The target is an Hpt domain-containing protein from Ferruginibacter sp.

Target sequence: MIIMEQRLFDLSLLEQIDDKGFIAEILVIYLQDTHRELEQMKRASDTGDTGTIYKTAHKLKGSTGMLQANKLCAILNQIEKIAKDGSETCQLHKLVLTALNEFAQLKTALELHLQKMLTAAPAI

Starting minibinder: SSVLEEIEEFIRLLERLAERIPLDPQEAAAIKFAIMLAELAKKKVKATDDEEAKERLWRQVKKTARKVLSGNDEVYDAVEEFFNR

In silico complex, binder last:
Amino acid sequence: MIIMEQRLFDLSLLEQIDDKGFIAEILVIYLQDTHRELEQMKRASDTGDTGTIYKTAHKLKGSTGMLQANKLCAILNQIEKIAKDGSETCQLHKLVLTALNEFAQLKTALELHLQKMLTAAPAI
Amino acid sequence: SSVLEEIEEFIRLLERLAERIPLDPQEAAAIKFAIMLAELAKKKVKATDDEEAKERLWRQVKKTARKVLSGNDEVYDAVEEFFNR
């Protein structure tokens, strides 16, 4: 049996734009905003603020979905569902830490992709 | 109207749609993403003298915006109407 490894992201939605610098700016903004929002979510989980966790997870699920970063999206979806219910704050805190760890892996992969994209010969 | 004028009008349209249409957070995030695409396109168009390059960039950005905004029918219909005017 061959197991296909799921990609950390898929930029096909953005790659219709034939401008690597333009795509690079989008990715930099995404990384900065997502890092900030995940740190806010972590702080909210430390204080039991499930309302903020819900709203932030729902927002990040949308923006992360545009990069087809399905692993992070799946974690954000779990966080969103549990935060909406409000009943399992210990599991919620653990899931937020899991999202931060997955984002760190996504960030590393995206930064490597950016480096390759910006040092390659210009597309014709 | 020039590419720059069309981009500016599109941003205003999206801002009005985000204000008037009840959107869930994913749909609101999609509009914010489309506005970011258009703002970056505006910045690039202002910095470029090549009219063909401006038109190519904007055409490509519009394609992506259509896909990004496909999750809400009212938003999508307004965007299509704008792009086809």

All structures and outcomes here are predictions, and none has been checked by experiment.

The first mutant combines D24I and F33R. The binder's D24 sits in a loop with no lasting target contact, while F33, on helix 2, rests against the target's L14 and M66. The pair is computed to be strongly unfavorable, and no reliable binding pose emerges. Putting a charged arginine against two greasy side chains is the likely problem, though D24I may contribute.

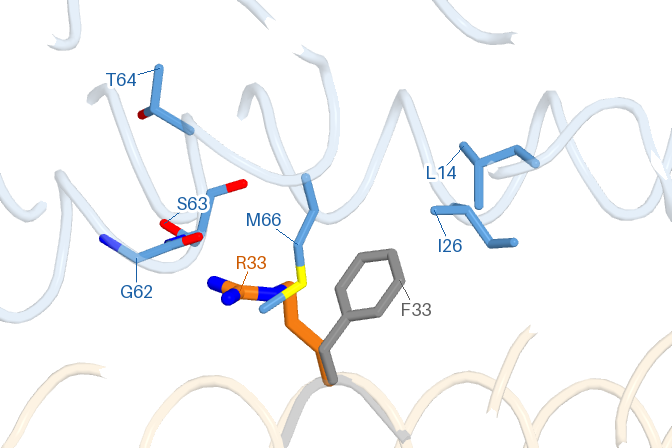
F33R overlaid on the parent's pose near target residues L14, I26 and M66, with the old side chain in gray, the new one in orange and the target's residues in blue. Only one of the repeated predictions is pictured each time, with dashes for its possible hydrogen bonds; the discussion ignores those that don't recur across predictions.

Next come A30L and L37F, both on helix 2. In the parent, A30 grazes the target's M66 and L37 lies against its I26. This mutant is computed to be about neutral, so the parent stays. The binder docks differently, with L30 on the target's G62, S63 and M66 and F37 on its L13 and Q16. The bulkier side chains seem to trade one fit for another of similar quality.

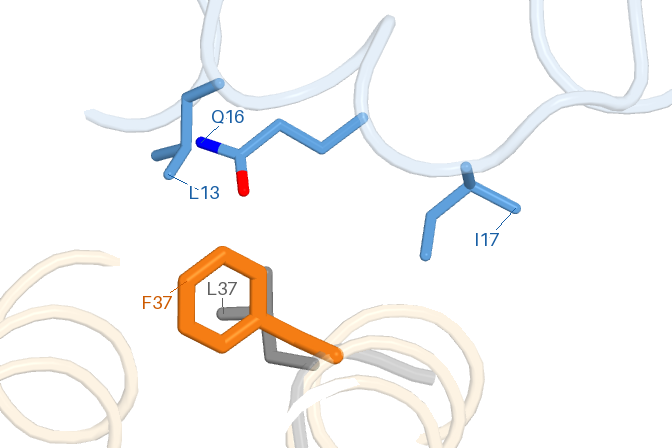
L37F near target residues L13, Q16 and I17, with the parent overlaid on the mutant's pose.

L40V and R56N change a leucine on helix 2 that contacts the target's F22, E25, I26 and I29, and an arginine on helix 3 that only brushes its D18. Together they are computed to be strongly favorable, and this mutant becomes the parent. V40 keeps F22, E25 and I26, while N56 makes no persistent contact. The binder's K43 now leans on the target's E25 and its K44 on F22, although its T64 loses a hydrogen bond to the backbone of target L13. A shorter side chain at 40 may let the helix settle more snugly, but neither substitution was tried alone.

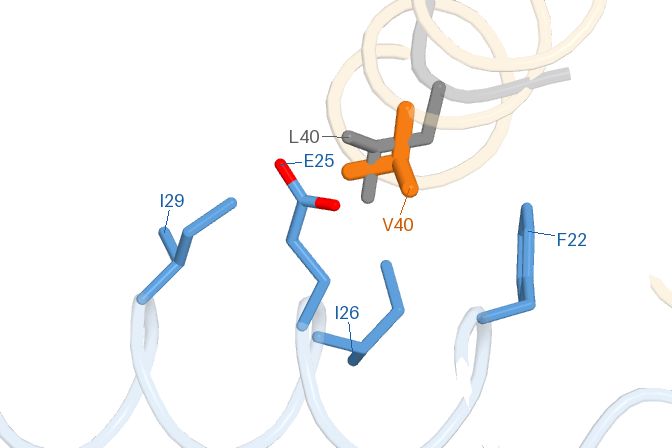
L40V beside target residues F22, E25, I26 and I29.

The following mutant carries A41G and K44R. A41 lightly touches the target's F22, and K44 lies against the same ring while forming a salt bridge with the target's D19. The result is computed to be strongly unfavorable. Yet R44 keeps both contacts, reaches the target's G21 and adds a salt bridge to its E25, so the contacts do not explain the loss. Glycine's tendency to loosen a helix might.

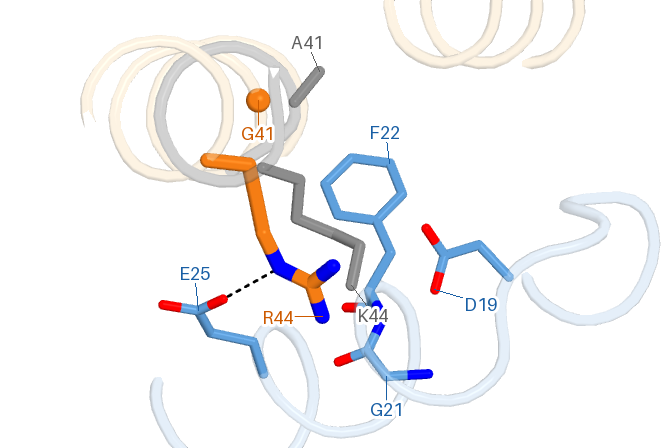
K44R and A41G with target residues D19, G21, F22 and E25.

A41G is then paired with Q60F. Alongside A41's slight contact with F22, the parent's Q60, on helix 3, sits against the target's I17 and D18 and hydrogen bonds to the D18 backbone. This combination is computed to be highly unfavorable, with no dependable pose. Phenylalanine cannot make glutamine's hydrogen bond, and the glycine may again weaken helix 2.

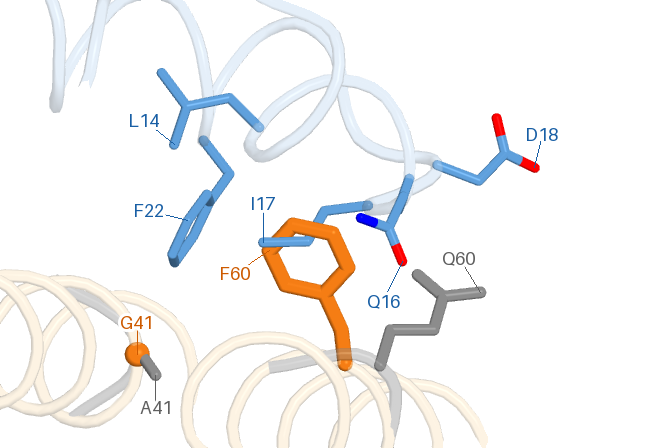
Q60F and A41G overlaid on the parent's pose, near target residues I17, D18 and F22.

A28E and L37V alter a binder alanine with no regular target contact and a leucine that now spans the target's F22 and I26. The mutant is computed to be strongly unfavorable. E28 only skims the target's H58, V37 keeps F22 but loses I26, and the binder shifts. Valine may be too short to cover this hydrophobic patch from position 37.

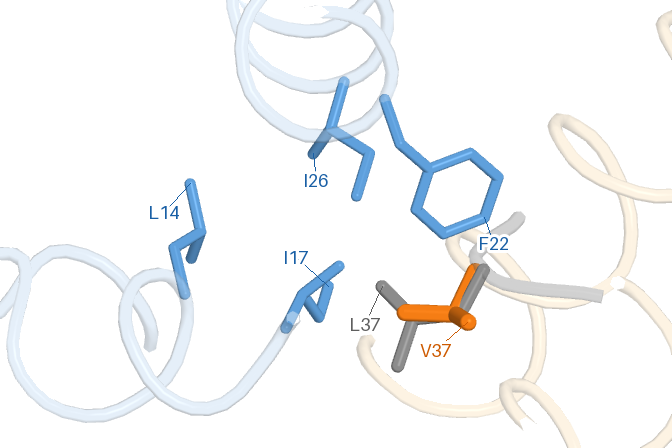
L37V near target residues L14, I17, F22 and I26.

V40L restores the original leucine, accompanied by V68T. In the parent, V40 contacts the target's F22, E25 and I26, and V68 on helix 3 just reaches its L13 and M66. The computed effect is strongly unfavorable. L40 gains the target's I29 but leaves E25, and the binder's K43 loses its salt bridge to E25. That fits a preference for valine at 40, although T68 also puts a hydroxyl near two nonpolar side chains.

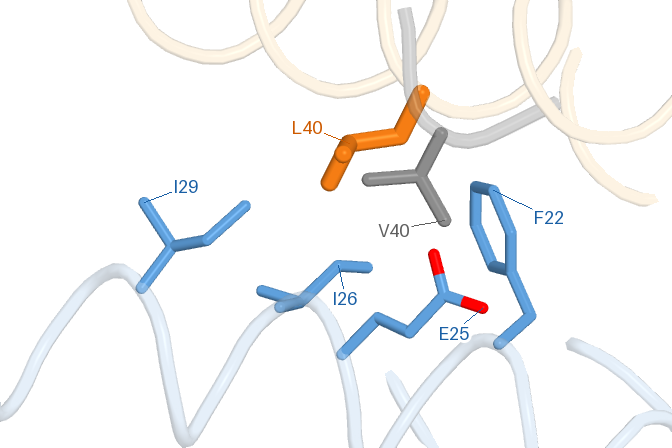
V40L beside target residues F22, E25, I26 and I29.

On helix 3, V61M and K67L replace a valine that rests on the target's F22 and a lysine that lies along its L13 and Q16, hydrogen bonding to the latter. These substitutions are computed to be very unfavorable. The binder adopts another pose, where M61 has no stable contact and L67 meets the target's G65. Losing both the contact with the ring and a polar anchor probably unseats the helix.

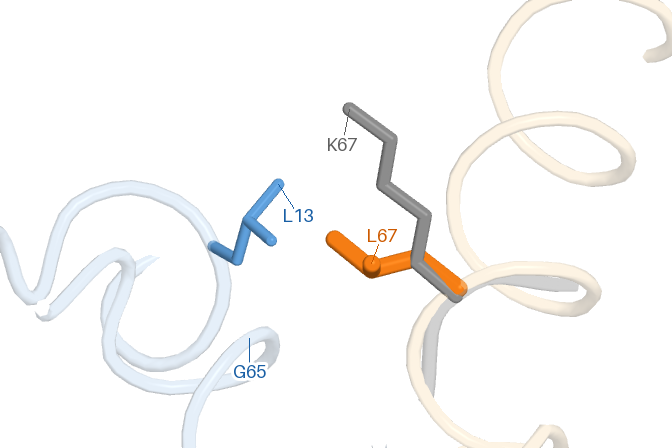
K67L with target residues L13 and G65, the parent overlaid on the mutant's pose.

A30H and K32V act on helix 2, where A30 grazes the target's M66 and K32 sits near the like charge of its K59. The pair is computed to be unfavorable. H30 meets the target's L13 and V32 its G62 and S63, while the binder slides and its P25 and A29 leave the target's H58 and G62. Removing the charge repulsion might have been expected to help, and the contacts offer no clear reason for the decline.

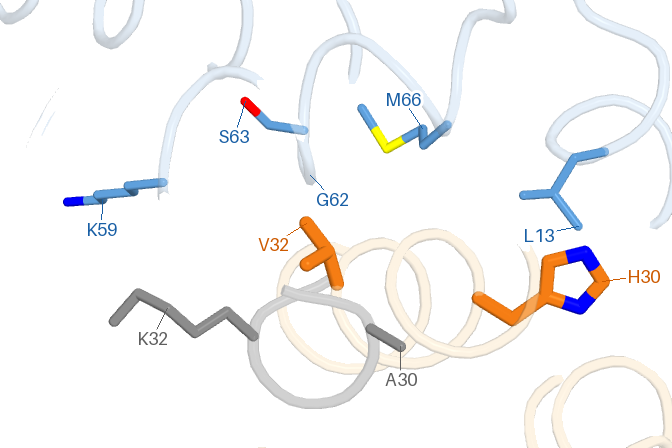
K32V and A30H near target residues L13, K59, G62, S63 and M66.

Another mutant joins A30S to V61I, changing the alanine at the edge of the target's M66 and the valine on its F22. It is computed to be unfavorable. S30 and I61 keep the same partners, so the contacts leave the result unexplained. Serine's weaker preference for helices or crowding by isoleucine could be responsible.

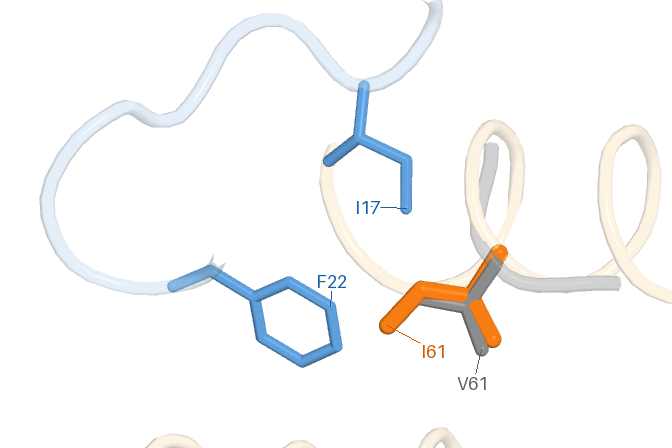
V61I next to target residues I17 and F22.

A29V arrives with L37V. The parent's A29 sits against the target's G62, and L37 covers its F22 and I26. This mutant is computed to be strongly unfavorable. The pose shifts, V29 only brushes the target's L13, and V37 again misses I26. The salt bridge from binder K43 to target E25 also goes. Two poor results with V37 suggest that this position needs more reach, though each involved a second substitution.

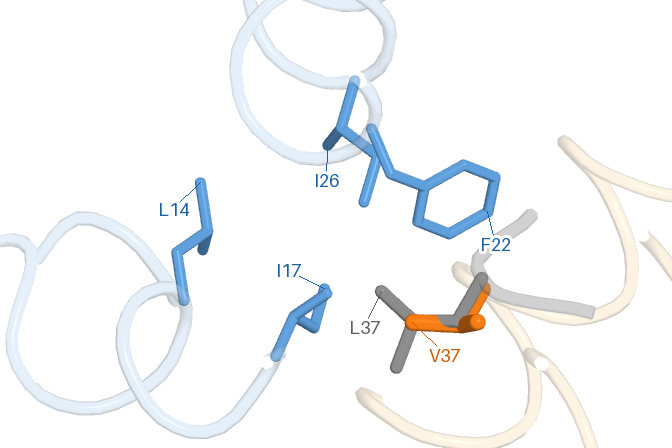
L37V with target residues L14, I17, F22 and I26.

Q26I and F33M change a binder glutamine that has no consistent target contact and the phenylalanine on the target's L14 and M66. The outcome is computed to be strongly unfavorable. I26 of the binder makes no lasting contact either, while M33, in a shifted pose, keeps both partners and adds the target's L13 and I17. Touching more residues need not mean a better fit, and a flexible methionine may fill this site less well than a rigid ring.

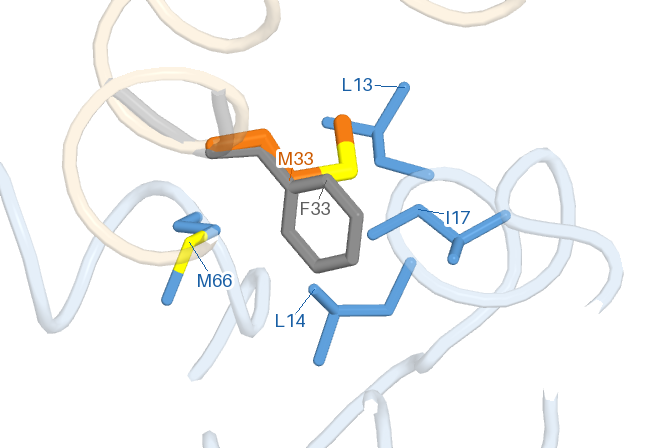
F33M among target residues L13, L14, I17 and M66, with the parent overlaid on the mutant's pose.

L57V and V68I both fall on helix 3, where L57 contacts the target's F22 and V68 skims its L13 and M66. Together they are computed to be very unfavorable. Neither new side chain holds a target contact, and the binder's K67 loses its hydrogen bond to the target's Q16. Valine at 57 may simply fall short of the ring.

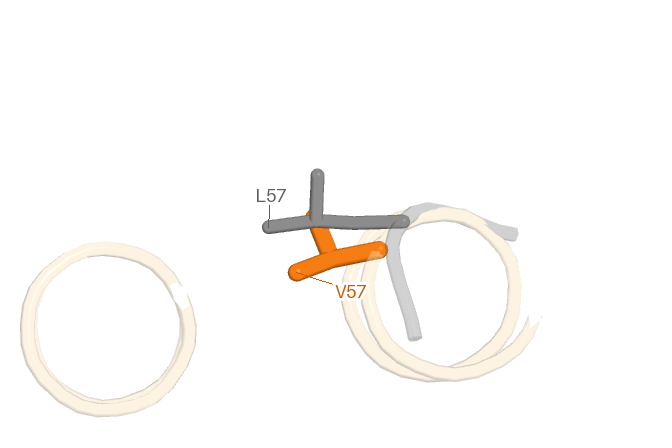
L57V with the parent overlaid on the mutant's pose, and no target residue near enough to draw.

With A30S and A41V, the substituted binder residues are two alanines that lightly touch the target's M66 and F22, respectively. The mutant is computed to be strongly unfavorable. V41 presses more fully on F22, but the binder moves and S30 ends up grazing the target's L13. Since mutants with glycine at 41 also fared poorly, alanine may offer the best balance of small size and helix stability.

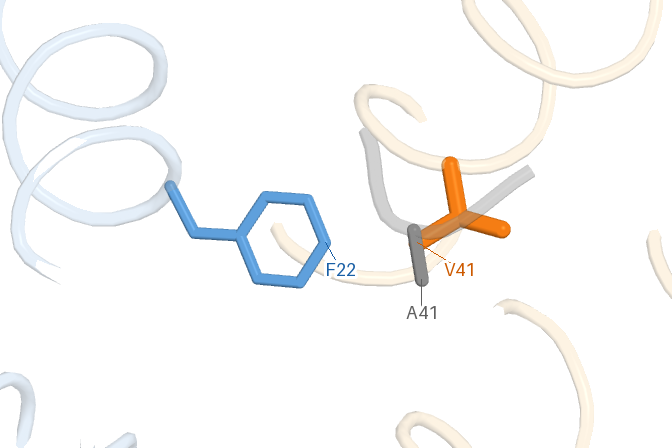
A41V beside the target's F22.

F33Y and L57I replace the ring on the target's L14 and M66 and the leucine on its F22. This pair is computed to be favorable and becomes the new parent. In a shifted pose, Y33 nestles among the target's L13, L14, I26 and M66 and hydrogen bonds to the backbone of L13, L14 and I17. I57 only brushes F22. The binder's K32, M36 and L37 gain the target's S63, M66 and I17, respectively, while its P25 and A29 lose their contacts. Tyrosine plausibly helps by keeping the aromatic ring and adding a hydroxyl for the backbone, although L57I's share cannot be separated.

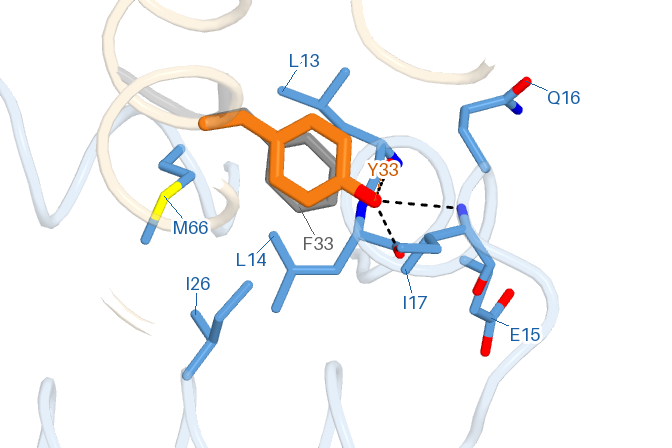
F33Y near target residues L13, L14, I17, I26 and M66, with the previous parent overlaid on the mutant's pose.

P25D is combined with Q60F. In this parent, P25 has no sustained target contact, while Q60 lies on the target's I17 and F22 and hydrogen bonds to its D19. The substitutions are computed to be strongly unfavorable. D25 stays off the target, and F60 touches I17, D19 and F22 without the hydrogen bond. The binder's Y33 also loses its bonds to the backbone of target L13 and I17. As with the earlier Q60F mutant, a polar anchor at 60 appears hard to replace with bulk.

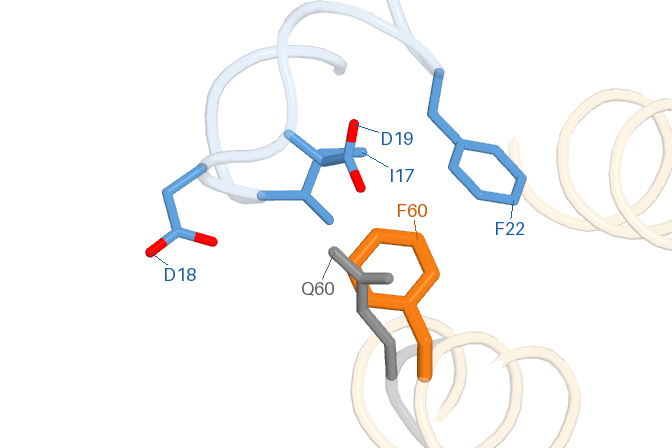
Q60F near target residues I17, D18, D19 and F22.

The best design overall carries F33Y, L40V, R56N and L57I. It is computed to be strongly favorable relative to the start, with a confidently predicted interface.

Final minibinder: SSVLEEIEEFIRLLERLAERIPLDPQEAAAIKYAIMLAEVAKKKVKATDDEEAKENIWRQVKKTARKVLSGNDEVYDAVEEFFNR

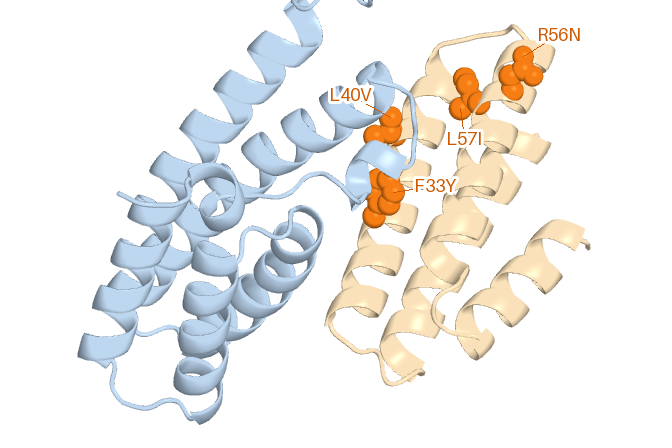
The final complex, with the target in pale blue, the binder in pale orange and the side chains that differ from the start as orange spheres.

The predictions favor a binder that covers the target's hydrophobic L13, L14, I17, F22, I26 and M66 with closely sized side chains from helices 2 and 3. Position 33 does best as an aromatic, especially a tyrosine that can bond to the target's backbone. Methionine at 36 spans the target's I26, I29 and M66. Around the target's F22, the preferred set is leucine at 37, valine at 40 and 61, and alanine at 41. At the rim, the binder's K43 pairs with the target's E25, Q60 hydrogen bonds to its D19, and K67 to the backbone of its Q16.

Because substitutions came in pairs, the warnings are inferences. The predictions argue against arginine or methionine at 33, shortening 37 or 57 to valine, glycine or valine at 41, and trading the hydrogen bonding side chains at 60 and 67 for hydrophobic ones.